# Fitting a two-helix binder to a LAGLIDADG domain protein

The surface this binder covers runs from a group of helices, across several strands, to a loop rich in lysine and arginine. It belongs to a LAGLIDADG homing endonuclease domain-containing protein from Actinomycetota.

Target sequence: MARRAGRLHVAGAMLYWAEGDKGSRNSARLTNSDPDLLVMFVRFLRTYFELPNEKLRVTCNLFADHLDRQVEIEQFWLDLLELPRTCLCKSSVNVYSKYSQKKRRNKLPYGTTRVGVNSTQVVQSIYGSIQEYGGFERPDWLD

The binder is a 68-residue miniprotein with two helices.

Starting sequence: SMREAIKEEIAVLKAIHANMEKQYDDFVDYLENDGDPEDEEFIEIANEMKASADATQKVIDALEALLQ

Modelled complex:
């Protein structure tokens, strides 16, 4: 096996160790606003687990400043990750408070997005890889 | 070389960490200054972002230790 293929596996495992949700044994989930990072995570999943698209779920988390572009933002993520709209979960929206000046901030231009897969086998493999590459043991992750 | 591979991973993780710190700052700015700061779902997202930034730094530290 080529060392470059092994590098993607190490990179994906280290990304999940840093950024992934470690609270679940049956779902691997990563939340981020960086398009490149989510592309890499999905490529990691596709390359090493041969997941069909219908196993992936995308959830957008948006603020009121994003609402006039909600459909555009949702489609941006689906197109970027090459996923059908059936993978899109209902977006979470945090509305303006009564104290808001309602000024556009133009931050997080695509909101924050969670990508996940419900698979115990994927989670166990990722946790095993993290322990191997990180040089530590967490037996409670693999039960 | 293995040392070069580890240095490359550290550089990538440092960029990820800096980006996550900025994402966290921007998210909290929205939540506290425009949004509903009592929205428990978004508070939890902010906490996850903070925890992720801290965890990324720990991974960086662990890899740097391998170079010593």
């Amino acid at each position: 096996m080529a060392r470059r293929a092994g590098r993607l596996h190490v990179a994906g495992a280290m990304l999940y160790w840093a950024e992934g949700d470690k609270g679940s044994r049956n779902s691997a989930r990563l939340t981020n606003s960086d398009p490149d990072l989510l592309v890499m995570f999905v490529r990691f999943l596709r390359t090493y687990f041969e997941l069909p698209n219908e196993k992936l779920r995308v959830t957008c988390n948006l603020f009121a400043d994003h609402l006039d572009r909600q459909v555009e933002i949702e489609q941006f993520w689906l197109d970027l990750l090459e996923l059908p709209r059936t993978c899109l979960c209902k977006s979470s929206v945090n509305v303006y408070s009564k104290y808001s000046q309602k000024k556009r901030r133009n931050k997080l231009p695509y909101g924050t997005t969670r990508v996940g897969v419900n698979s115990t086998q994927v989670v166990q493999s990722i946790y095993g890889s993290i322990q191997e590459y990180g040089g530590f043991e967490r037996p409670d992750w693999l039960d | 070389s293995m040392r070069e591979a580890i240095k490359e991973e550290i550089a990538v993780l440092k960029a990820i960490h800096a980006n996550m710190e900025k994402q966290y700052d921007d998210f909290v700015d929205y939540l506290e200054n425009d949004g509903d700061p009592e929205d428990e779902e978004f508070i939890e997202i902010a906490n996850e972002m903070k925890a992720s930034a801290d965890a990324t730094q720990k991974v960086i530290d662990a890899l740097e230790a391998l170079l010593q």

All structures and changes in binding described here are computational predictions, not experimental observations. Each design makes one substitution in the working design, meaning the best so far, and is compared with it.

## Helix 1 and the basic loop

What does N33T do near the end of the binder's first helix? Predicted affinity decreases. Asn33 only grazes target Ser100 and Arg105, and the threonine version cannot be placed reliably. The contacts explain little, though threonine's branched side chain may suit the helix poorly.

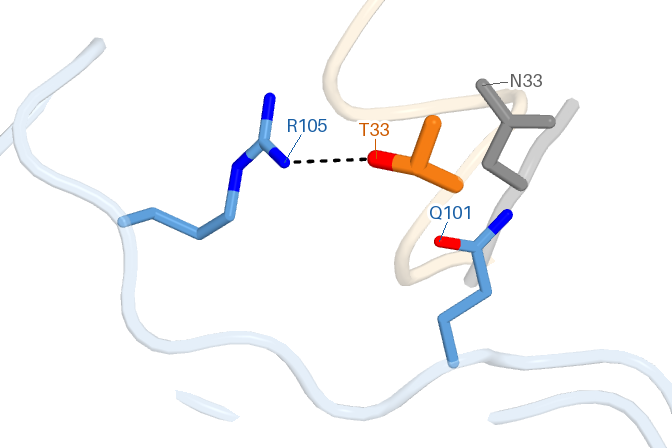
N33T, with the old side chain in gray, the new one in orange, and target Gln101 and Arg105 in blue. Here and below, any dashes link polar atoms that lie close in one sampled model; only those that persist from model to model count as bonds in the text.

How does D29S fare, one turn earlier? It scores below the working design. Asp29 forms salt bridges with target Arg105 and Lys107, which neutral serine cannot do. That loss is a plausible cause, although there is no dependable model of the new complex.

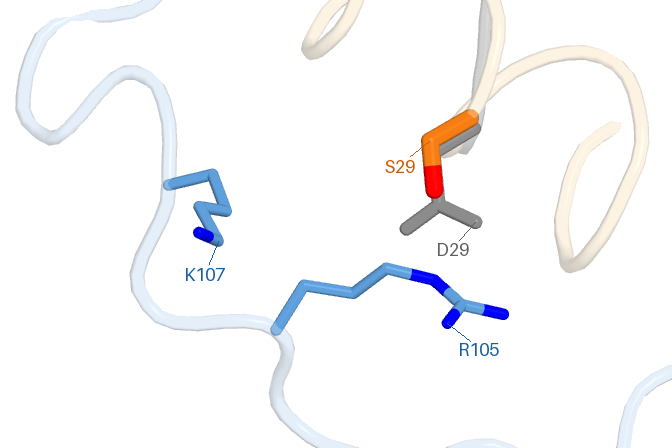
D29S beside target Arg105 and Lys107.

What if the charge stays, as in D29E? This design is also predicted to bind more weakly, and its placement is uncertain. Taken with serine, it suggests that pairing with target Arg105 and Lys107 depends on aspartate's shorter reach as well as its charge.

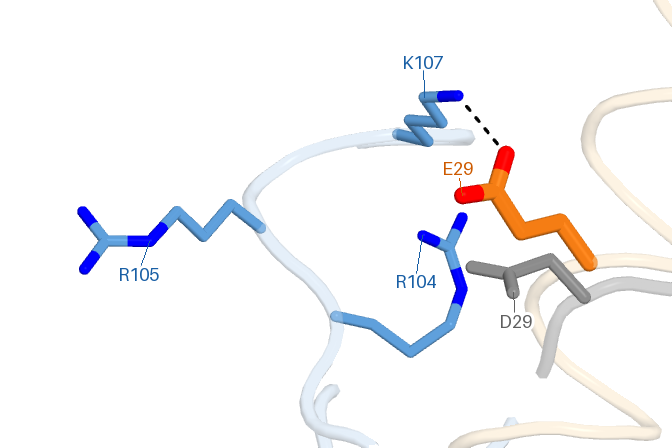
D29E with target Arg104, Arg105 and Lys107.

Does Q23E help in the middle of helix 1? No, predicted affinity decreases. Gln23 hydrogen-bonds to target Asn32 and Ser33 and rests against Leu108. Glutamate has a similar shape but no side-chain hydrogen to donate, which may be why no clear binding arrangement emerges.

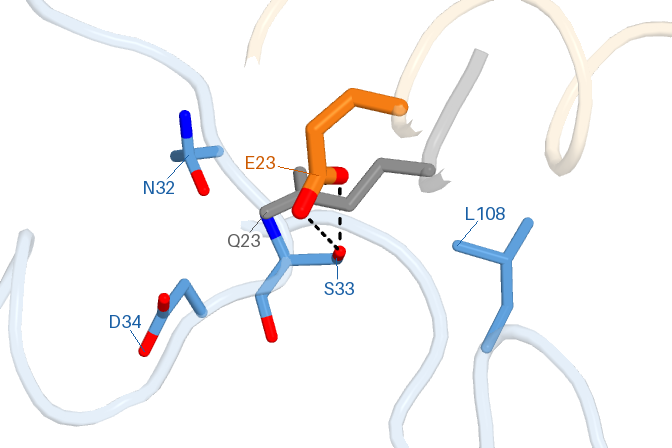
Q23E among target Asn32, Ser33, Asp34 and Leu108.

What happens when L31Y adds an aromatic ring late in helix 1? The design scores far below the working design. Leu31 lies against target Phe63, while the tyrosine version has no trustworthy fit. A side chain with a polar tip may be hard to accommodate there.

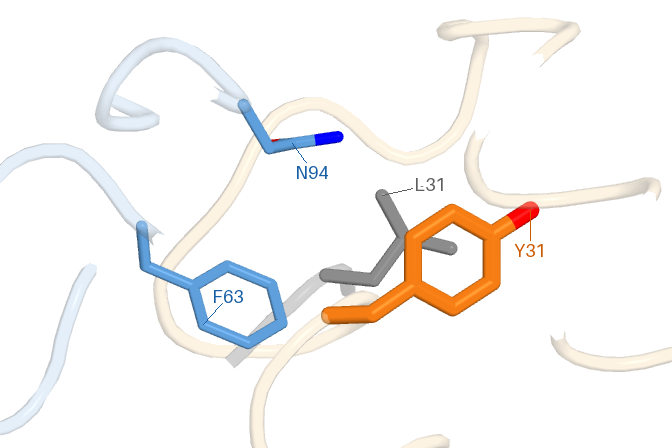
L31Y near target Phe63 and Asn94.

Can the neighboring position give up its ring, through Y30R? Predicted affinity is about unchanged, so tyrosine stays. Tyr30 sits among target Phe63, Asp65, His66, Arg105, Lys107 and Leu108, hydrogen-bonding to Asp65 and the Lys107 backbone. Arginine keeps that backbone bond and some of the packing, forms a salt bridge with Asp65 and hydrogen-bonds to His66. Its long stem and polar tip appear to cover both of tyrosine's roles.

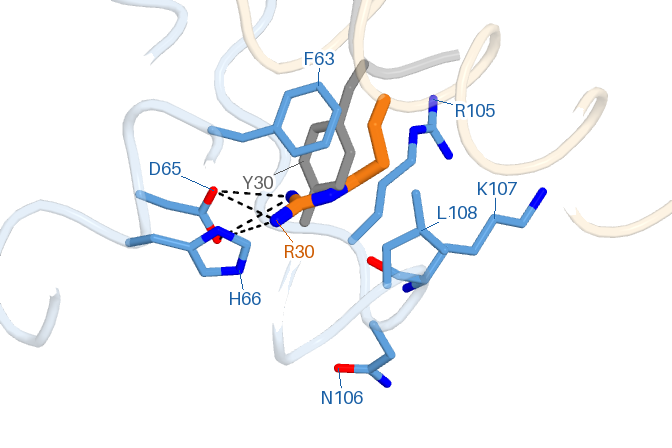
Y30R with target residues including Phe63, Asp65, His66 and Lys107.

What comes of D34N, which removes a charge at the end of helix 1? The binder is predicted to bind more weakly. Its Asp34 touches target Tyr96 and hydrogen-bonds to Ser100 and, backbone to backbone, to Ser97. Asparagine instead bonds to target Arg105 and the Lys103 backbone, apparently a poorer way to hold this loop.

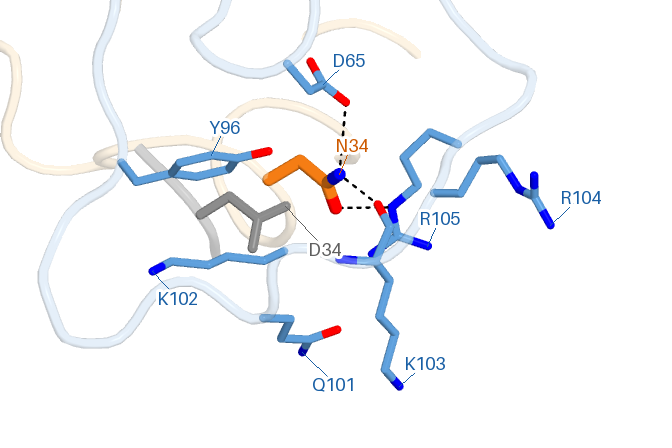
D34N with target residues including Tyr96, Lys103 and Arg105.

And a large ring at the same position, D34Y? Predicted affinity decreases sharply, and the complex cannot be modelled with confidence. Bulky and uncharged, tyrosine may be a poor stand-in for a short acid beside target Tyr96, Ser97 and Ser100.

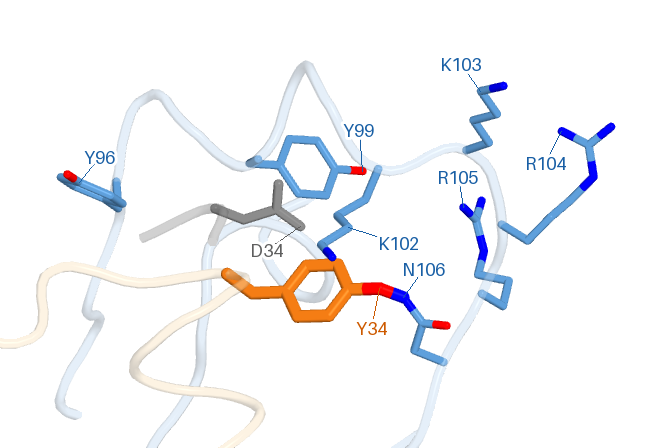
D34Y with target residues including Tyr96, Tyr99 and Arg105.

## Along the length of helix 1

How does E9L, early in the helix, compare? It scores below the working design. Glu9 makes only glancing contact with target Ala11, and the leucine version has no reliable placement, so the contacts leave this result unexplained.

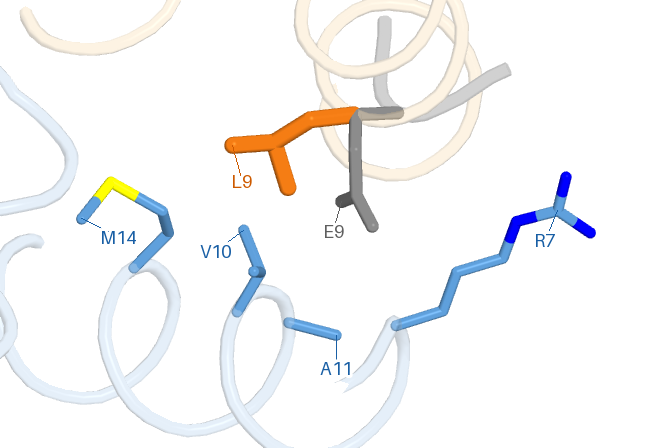
E9L near target Arg7, Val10, Ala11 and Met14.

Does I16M make a difference two turns along? The design scores about level and is not kept. Ile16 leans on target Glu19 and Leu37, whereas methionine keeps Glu19 and trades Leu37 for Leu15. Either hydrophobic side chain seems adequate.

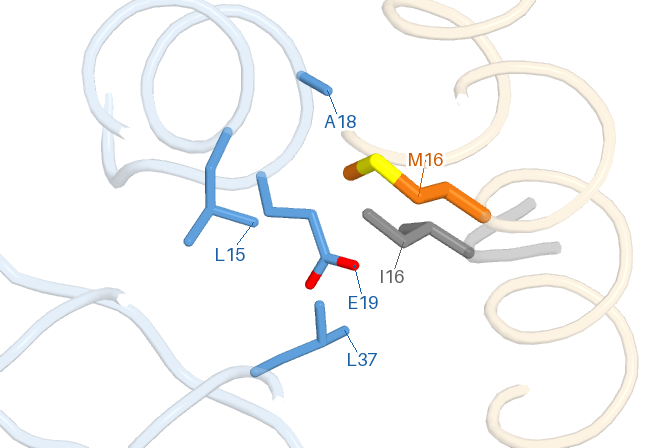
I16M among target Leu15, Ala18, Glu19 and Leu37.

What if D34E lengthens the acid at the helix's far end? Predicted affinity decreases, and no convincing arrangement is found. Charge alone seems insufficient to replace aspartate's fit against target Tyr96, Ser97 and Ser100.

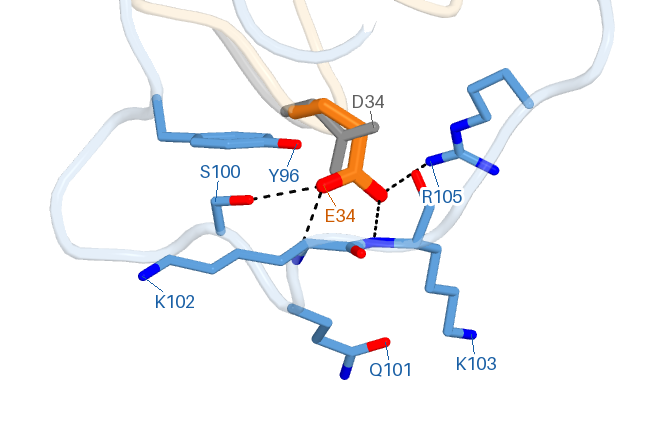
D34E with target residues including Tyr96, Ser100 and Arg105.

What about N19S, a smaller polar residue in mid-helix? Predicted affinity increases, and this becomes the working design. Asn19 brushes the target's Asn32 and Asp34, and serine only brushes the latter. Farther away, binder Glu9 gains contact with target Met14. The smaller side chain may let the helix settle differently, but no new bond at the site accounts for the gain.

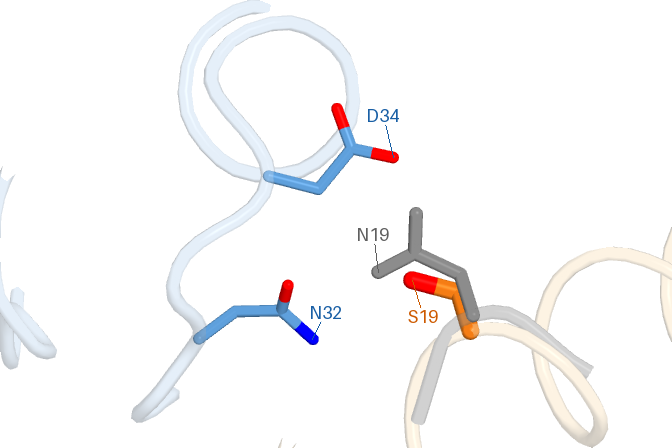
N19S beside target Asn32 and Asp34.

With Ser19 in place, how does D34E fare? It is again predicted to bind more weakly. Like aspartate, glutamate bonds to target Ser97 and Ser100. It adds a salt bridge with Arg105 and bonds to the Lys102 and Lys103 backbones, but loses the Tyr96 contact and its own backbone bond to Ser100. Extra polar contacts do not guarantee a better prediction.

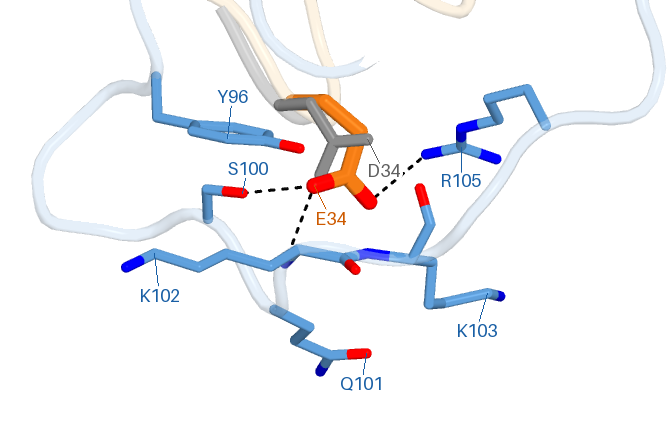
D34E with target residues including Ser100, Lys102, Lys103 and Arg105.

What does adding a charge through A15E do? The design scores above the working design and replaces it. Neither alanine nor glutamate touches the target consistently from this helix 1 position, so the effect is presumably indirect. Elsewhere, binder Ser19 gains a hydrogen bond to target Asp34, binder Phe27 meets target Thr112, and binder Glu48 pairs with target Arg29, while some contacts, including the one with target Met14, disappear.

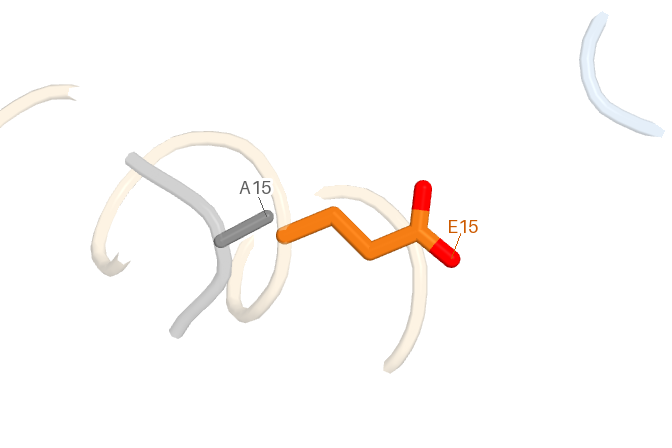
A15E, with no target residue near enough to be drawn.

## Around target Lys107 and Leu108

How does Y30D, a short acid in place of the ring, compare? Predicted affinity decreases. Aspartate bonds to the backbone of target Asn106, Lys107 and Leu108 but gives up tyrosine's contacts with Asp65 and His66, and the binder shifts. Since arginine reaches both and scores level, this position probably favors a long side chain that can donate a hydrogen bond.

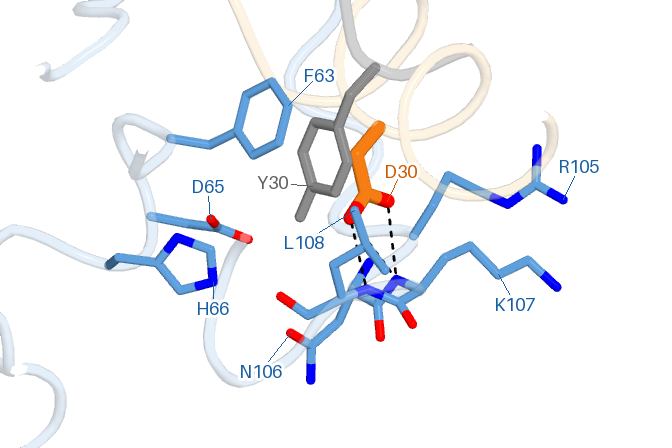
Y30D with target residues including Phe63, Asp65, Asn106 and Lys107.

What happens when D26L swaps a charge for a hydrophobic group one turn earlier? The design is predicted to bind more tightly and is carried forward. Asp26 forms a salt bridge with target Lys107 and touches Leu108, while leucine keeps only the Leu108 contact. A nonpolar partner for Leu108 may be worth more than that bridge. The loop contacts also change, with binder Asp29 pairing with target Arg104 instead of Arg105.

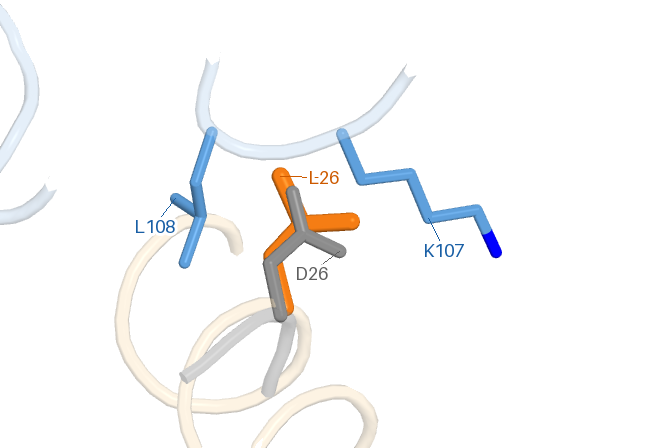
D26L beside target Lys107 and Leu108.

## The binder's ends and the Phe63 patch

Does Q68N matter at the binder's C-terminus? Predicted affinity holds about steady, and glutamine stays. Neither side chain has a lasting contact with the target, which fits the lack of effect.

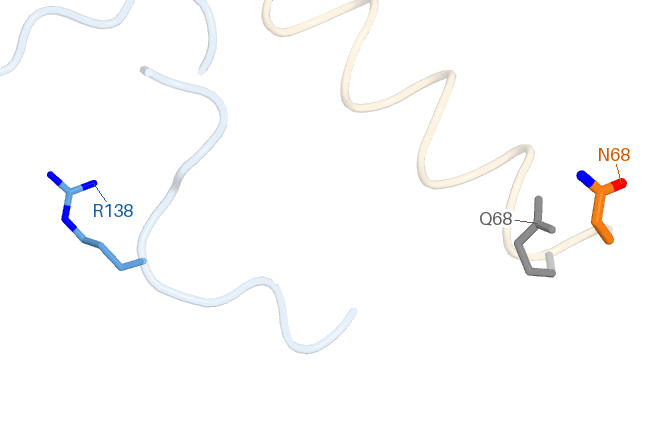
Q68N near target Arg138.

What about R3L at the start of helix 1? It scores below the working design. Neither residue engages the target consistently, so the contacts offer no explanation.

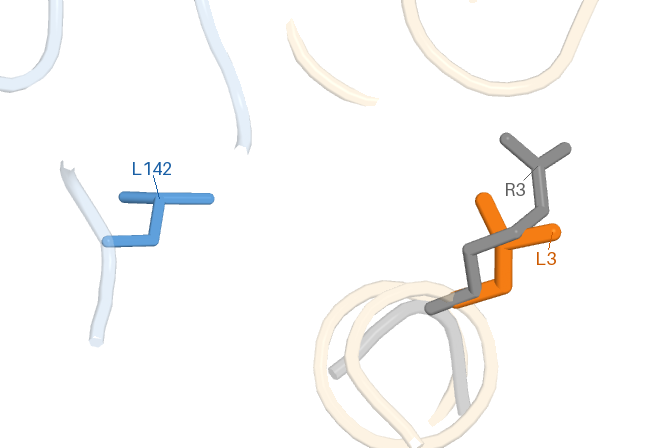
R3L near target Leu142.

How does L31E fare, late in the same helix? It is predicted to bind far more weakly, with no reliable placement. Leu31 rests on target Phe63, and the large losses with both glutamate and tyrosine suggest that this spot prefers a wholly nonpolar side chain.

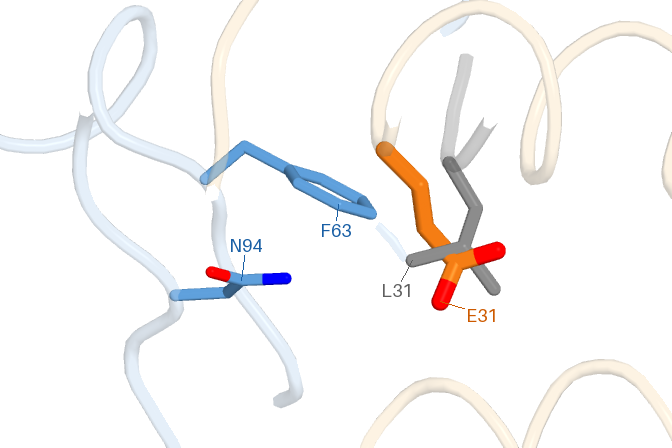
L31E near target Phe63 and Asn94.

## The whole interface

The best design carries A15E, N19S and D26L. It scores far above the start, and its interface is predicted with confidence.

Final sequence: SMREAIKEEIAVLKEIHASMEKQYDLFVDYLENDGDPEDEEFIEIANEMKASADATQKVIDALEALLQ

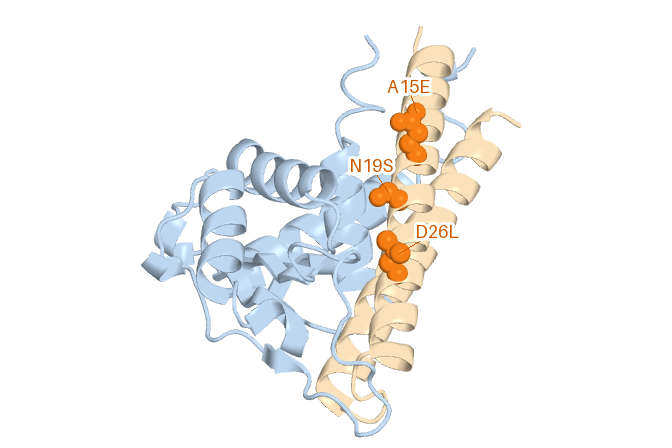
The final complex, with the target in pale blue, the binder in pale orange, and the side chains from A15E, N19S and D26L as orange spheres.

The predictions favor a hydrophobic cluster around target Phe63, built from binder Phe27, Tyr30, Leu31 and Phe42, with Leu26 against target Leu108. Polar contacts surround it: binder Gln23 bonds to target Ser33, binder Tyr30 to target Asp65, and the short acids at binder positions 29 and 34 pair with the basic loop. A small serine is preferred at 19 and glutamate at 15, while methionine is tolerated at 16 and arginine at 30. On helix 2, Phe42 and Glu48 engage the target's strands, though no substitution tests them.

The changes to avoid, by these predictions, are polar or charged groups at binder position 31, acids at 23 or 30, and lengthening or neutralizing the aspartates at 29 and 34.